User: The target is the Holliday junction branch migration subunit RuvA from Bacteria division WOR-3: MIASLHGTLLEKEPTRLVLDCHGIGLEVRVPLSTSRRVGKKGDEVKLLIVTRFPRAGVELYGFLEKAEQDVFRLLISVRGVGPKAGLNLLSRLSPDEVLDAIARKRIELVRSVPGIGPKRAARIMGELEEKTAPVQKGIPILADAESALTSLGLTHKEARGRLARVETNEEMTLEEILKLALRQL

The starting minibinder is: MTFEEALREYGIEDEAIAELIWLALESAAGRPFTSPADDPEAAARFAEAMRTGEQIGPVVFRPRPPR

Computed backbone of the complex, before any changes:
Amino acid sequence: MIASLHGTLLEKEPTRLVLDCHGIGLEVRVPLSTSRRVGKKGDEVKLLIVTRFPRAGVELYGFLEKAEQDVFRLLISVRGVGPKAGLNLLSRLSPDEVLDAIARKRIELVRSVPGIGPKRAARIMGELEEKTAPVQKGIPILADAESALTSLGLTHKEARGRLARVETNEEMTLEEILKLALRQL
Amino acid sequence: MTFEEALREYGIEDEAIAELIWLALESAAGRPFTSPADDPEAAARFAEAMRTGEQIGPVVFRPRPPR
């Protein structure tokens, strides 16, 4: 199974690229935002790939970032949401914006995407809220700690990195976890 | 000529790409192929696609001479 493709851009259309990979052209469907970010014909391009096997064959979907690839897989796991709908969502919303809309139950952001009607939006919100729920009892205080650190100005990456280095136990309070995370330089 | 020999004749040695070509050809044929070593239809379809420059599934063949 192809996980990524590295090739030369042969054709560029809003949601369709053709890459020359080892002497073979490969058609890859992409979000509009990805097409805008790749270069010109003749440039080298590296894409992360999701392969789909519809009844009529094989289709390749491509993304520049792992987060896009992961959110695309998540979106198309929803009943009634196919690759076209998944690409439409990622053409309008970043991966983080999709996940944030689900976490904060902001269905209007999903409904605003062309081709996503109220029924499909509701299905996305409902099914993905369940699938993206954190592991329940093991991490609630760490989620609170991350939110607190980002409120203090850290990026999510910085907050998670600091928290990963804190050795926690069940007796620690949020304040104790934050003090340890903030002492790390 | 085997499918593997046909691919080598065109300098296609990447295993993942060979597998993708195989899957695209198999899907277009509407029947499962037997194996890369034993299915002359797969080799013939590949060679024809390389001559004509057609698109089969995600594979866009461009006419070019064999190696």

Where do they meet?

Model: The binder's second helix lies against target I2, I24, L26 and L60, while a binder loop forms backbone hydrogen bonds with target G25 and E27 on a strand. Every structure and outcome here is computed, with a predicted interface score, not an experiment, judging each swap. Each trial is compared with the parent, the best design so far.

User: The first trial is P58K. The proline packs on target V58 and L60 and pairs its backbone with E27. What happens?

Model: Computed binding goes down sharply. Lysine keeps the backbone bond and forms salt bridges with target E27 and E59, but leaves V58 and L60 and approaches positively charged R29. The salt bridges apparently cannot offset the lost nonpolar packing and the repulsion.

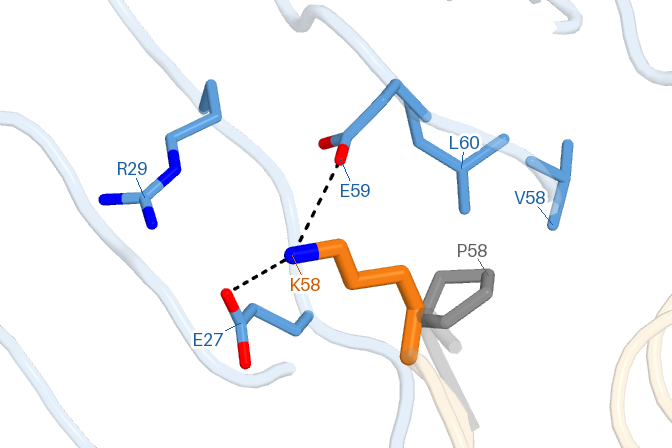
P58K near target E27, R29, V58, E59 and L60, with the old side chain gray, the new one orange and target residues blue. Throughout, dashed lines are the polar contacts of just the one model drawn; the text goes by what most predictions agree on, which may be fewer bonds.

User: What about A16D, where alanine touches target I2?

Model: Predicted binding is unchanged. Aspartate still touches I2, so this helix position seems to tolerate a charge. The parent stays.

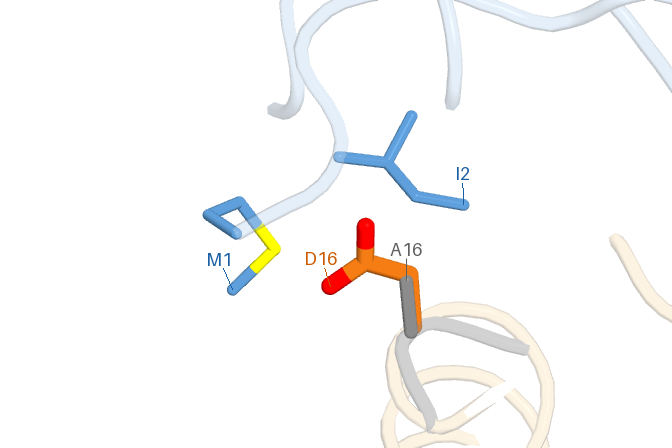
A16D beside target M1 and I2.

User: And A16D together with G11D and R62L? G11 has no steady contact, and R62 rests on target L10.

Model: The predicted effect is positive, and all three swaps enter the parent. D11 has no steady contact and D16 stays on target I2, but L62 spreads across target L10, D20, G23, I24 and G25. Binder R64 also settles on G23. Leucine's broader packing is a plausible cause, though no trial isolates it.

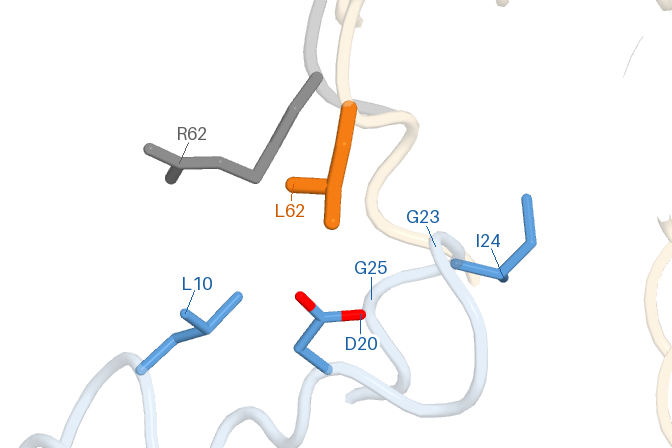
R62L among target L10, D20, G23, I24 and G25.

User: Binder M1 makes no lasting contact. What does M1P do?

Model: Computed binding holds level, and the swap is dropped. Proline also stays clear of the target.

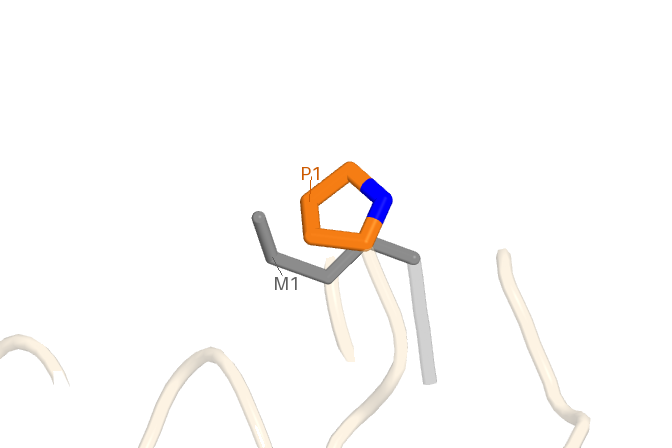
M1P, with no target residue close enough to draw.

User: Next come E19Y, L20F and R64H. E19 touches target M1, L20 packs on target I2, L26 and L60, and R64 hydrogen-bonds to the target's G23 backbone.

Model: This design is far inferior by the score. Y19 loses target M1, F20 trades L26 for V58, and H64 only grazes G23. The rigid phenyl ring may fit poorly where leucine sits, and the lost hydrogen bond may add to the cost, but the effects cannot be separated.

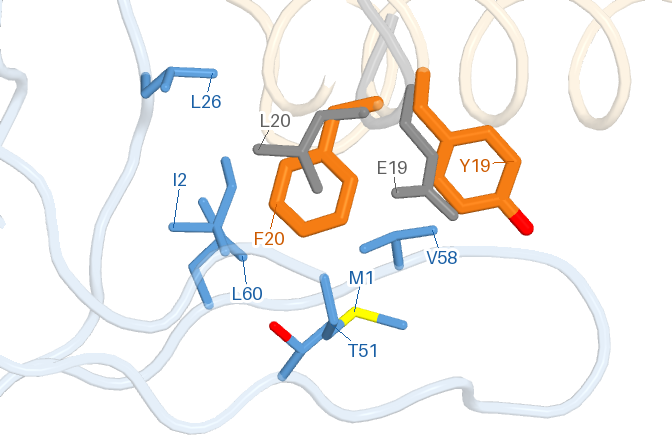
L20F and E19Y near target M1, I2, L26, V58 and L60.

User: How do I21M, L23F and L62M fare? I21 touches target I24, L23 touches target F53, and L62 covers target L10, D20 and G23 through G25.

Model: Predicted binding is reduced. M21 keeps target I24 and F23 adds M1, while M62 lets go of L10 and G25. Binder R64 stops packing on G23, and binder S27 loses a hydrogen bond to the target's A56 backbone. These indirect losses may matter, but no single swap can be blamed.

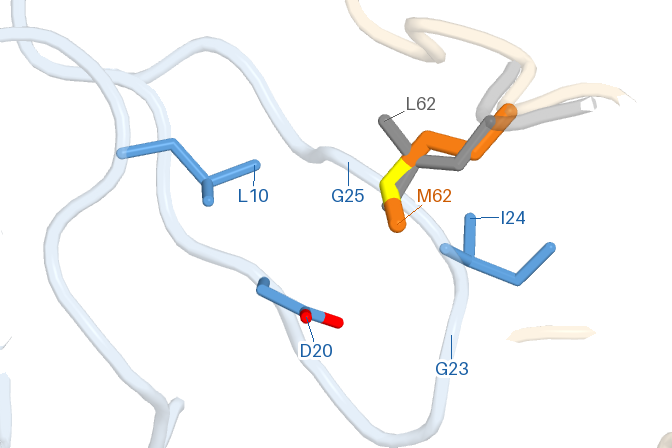
L62M near target L10, D20, G23, I24 and G25.

User: Take D16N, E19Q and R64Y, whose old residues contact target I2, M1 and G23, respectively.

Model: Computed binding goes down. N16 keeps target I2, Q19 just brushes M1, and Y64 has no steady contact. Losing arginine's hydrogen bond is a reasonable suspect, although two negative charges disappear as well.

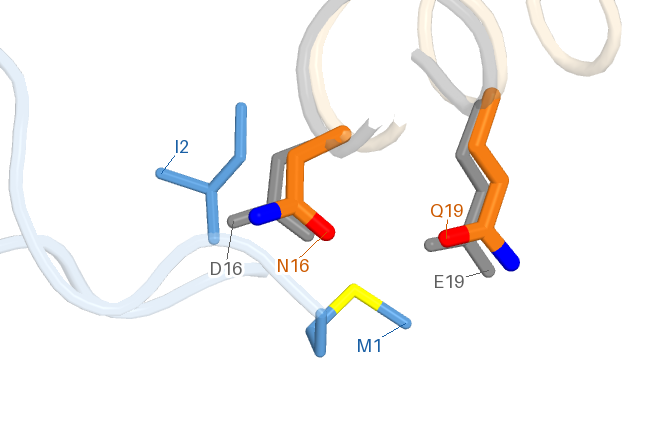
D16N and E19Q beside target M1 and I2.

User: And E19Q alone, at the glutamate touching target M1?

Model: The predicted effect is neutral, so the parent stands. Glutamine scarcely reaches M1, suggesting that this contact matters little and that the previous drop involves the other swaps.

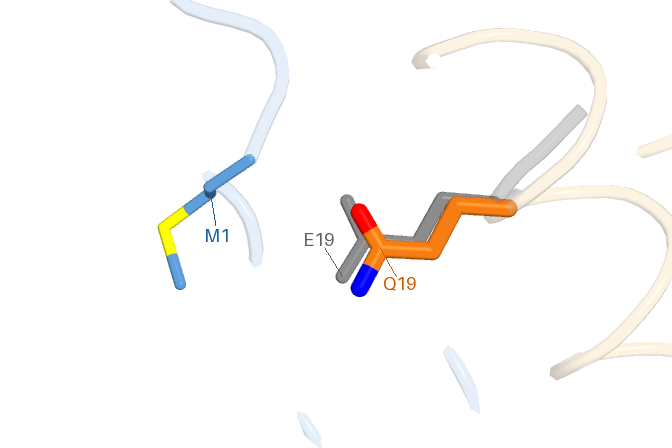
E19Q beside target M1.

User: What about L23A, P58A and V60R? L23 touches target F53, P58 sits on target V58 and L60, and V60 packs on target V18 and pairs its backbone with G25.

Model: The combination is predicted to bind worse. A23 keeps target F53. A58 stops packing on V58, though it gains a backbone bond there. R60 retains valine's contacts and adds a salt bridge with target E11, but lies near R16. Thinner packing or that repulsion could be responsible.

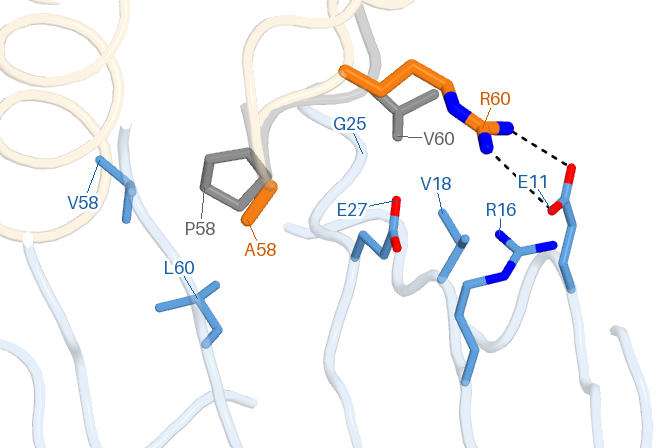
P58A and V60R near target E11, R16, V18, G25, E27, V58 and L60.

User: L62 lies over target L10, D20 and G23 through G25. Does L62I change anything?

Model: It is about equal by the score, and leucine stays. Isoleucine keeps target D20, G23 and I24 but gives up L10 and G25. Methionine loses the same contacts, so that loss alone probably does not explain its trial's decline.

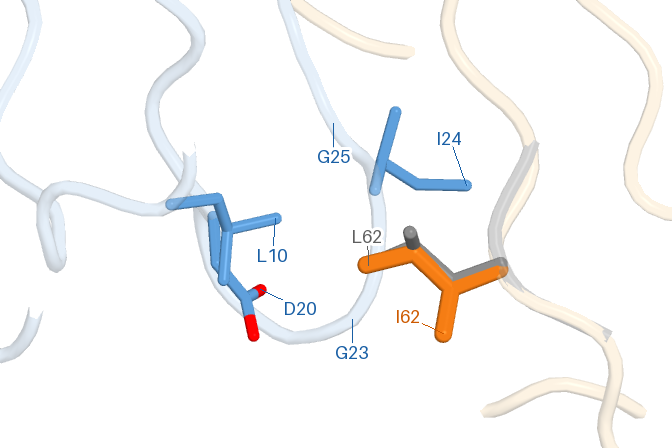
L62I near target L10, D20, G23, I24 and G25.

User: R64 packs on target G23 and bonds to its backbone. What does R64S do?

Model: The predicted effect is negative. Serine makes no steady contact, probably being too short to reach the backbone carbonyl. This single swap shows that the arginine counts in the model.

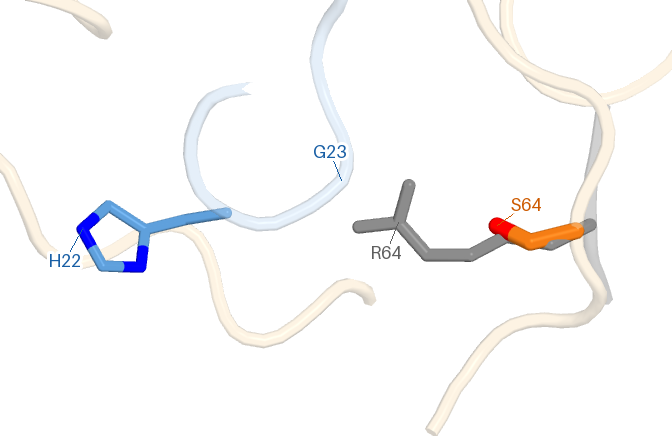
R64S near target H22 and G23.

User: And L23V, at the leucine against target F53?

Model: Predicted binding stays about the same, and the swap is not kept. Valine holds F53 and adds target V58, so a smaller nonpolar side chain seems sufficient.

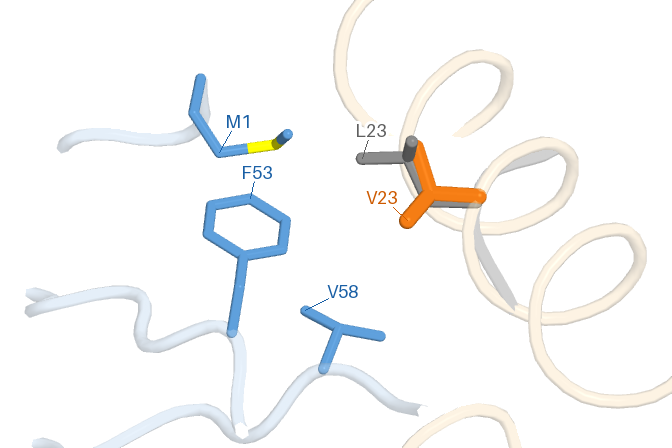
L23V near target M1, F53 and V58.

User: Consider I21L, Q55L and L62I. I21 touches target I24, Q55 hydrogen-bonds to target E27, and L62 covers the patch around target G23.

Model: Computed binding falls steeply. L21 keeps target I24, but L55 cannot hydrogen-bond to E27 and loses contact. I62 barely meets its patch, and binder R64 comes off G23. Since L62I alone is neutral, the other swaps or the combination probably loosen the loop.

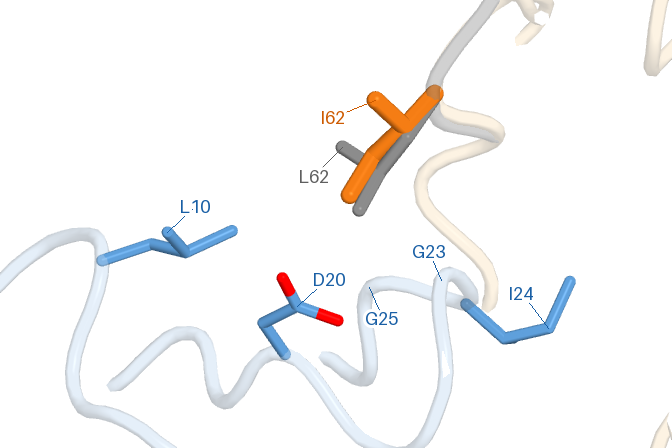
L62I, from the combined trial, near target L10, D20, G23, I24 and G25.

User: What if R64Q replaces the arginine bonded to target G23?

Model: That design is inferior by the score. Glutamine only skims G23 and forms no bond to it. Being polar is apparently insufficient without arginine's reach or charge.

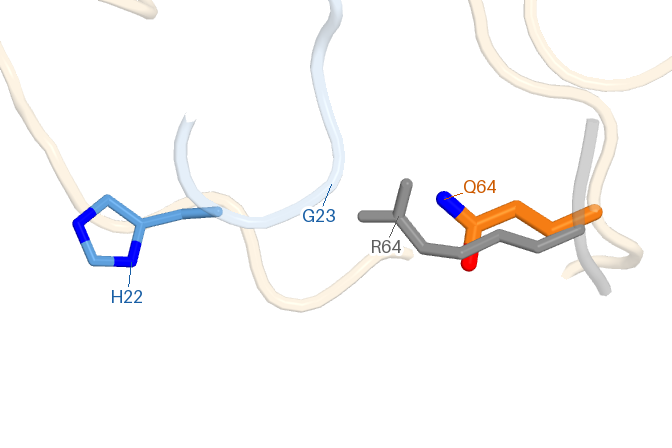
R64Q near target H22 and G23.

User: D16 rests on target I2. How does D16E compare?

Model: Computed binding does not move, so aspartate remains. Glutamate touches I2 too, consistent with a tolerant position.

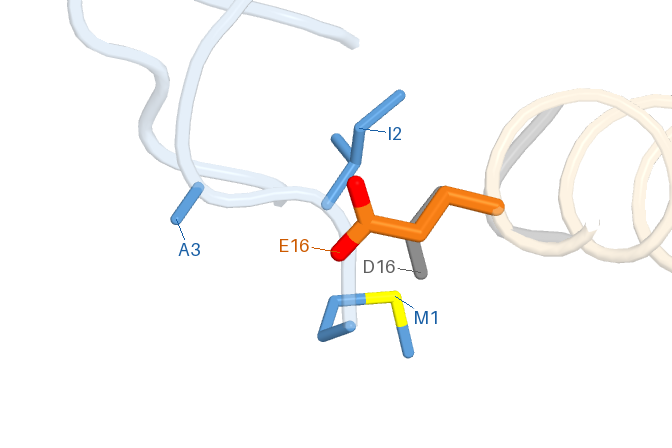
D16E near target M1, I2 and A3.

User: P40, in the binder's third helix, has no steady target contact. What about P40R?

Model: Predicted binding is improved, and the swap joins the parent. Arginine has no steady contact either, so the interface offers no explanation. An effect on the binder's own helix is possible, but that is conjecture.

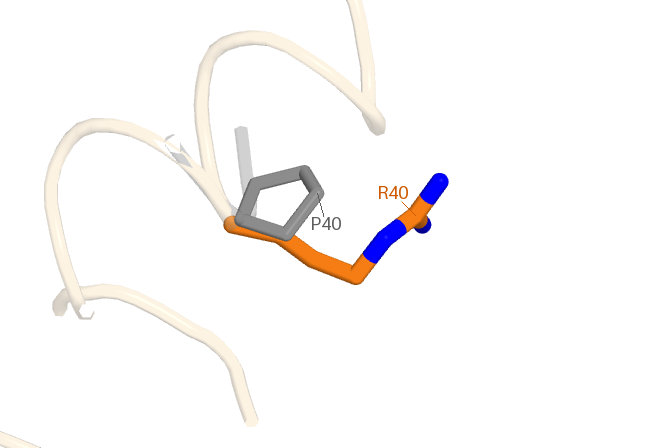
P40R, with no target residue near enough to show.

User: Which design is best overall?

Model: The one carrying G11D, A16D, P40R and R62L, predicted to bind far better than the start and modelled with a confident interface: MTFEEALREYDIEDEDIAELIWLALESAAGRPFTSPADDREAAARFAEAMRTGEQIGPVVFLPRPPR

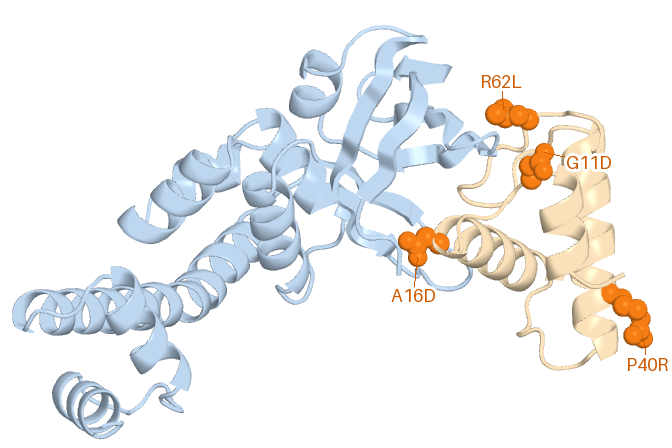
The final complex, with the target pale blue, the binder pale orange and the changed side chains as orange spheres.

User: What does this target want from a binder?

Model: The predictions favor a nonpolar helix face beside a loop paired with the target's strand. On the helix, binder I17, L20 and I21 cover target I2, C21, I24, L26 and L60, with leucine or valine at binder 23 against target F53. Binder 16 and 19 are more forgiving.

In the loop, they favor proline at 58 on target V58 and L60, leucine or isoleucine at 62 near target I24, and arginine at 64 reaching the target's G23 backbone. Arginine at 40 helps for reasons the contacts do not show. Keeping binder Q55 for target E27 and V60 for target V18 and G25 looks prudent, though these, like L20 and I21, change only in combinations. The predictions argue against replacing R64 and against trading nonpolar packing for a salt bridge beside a like charge.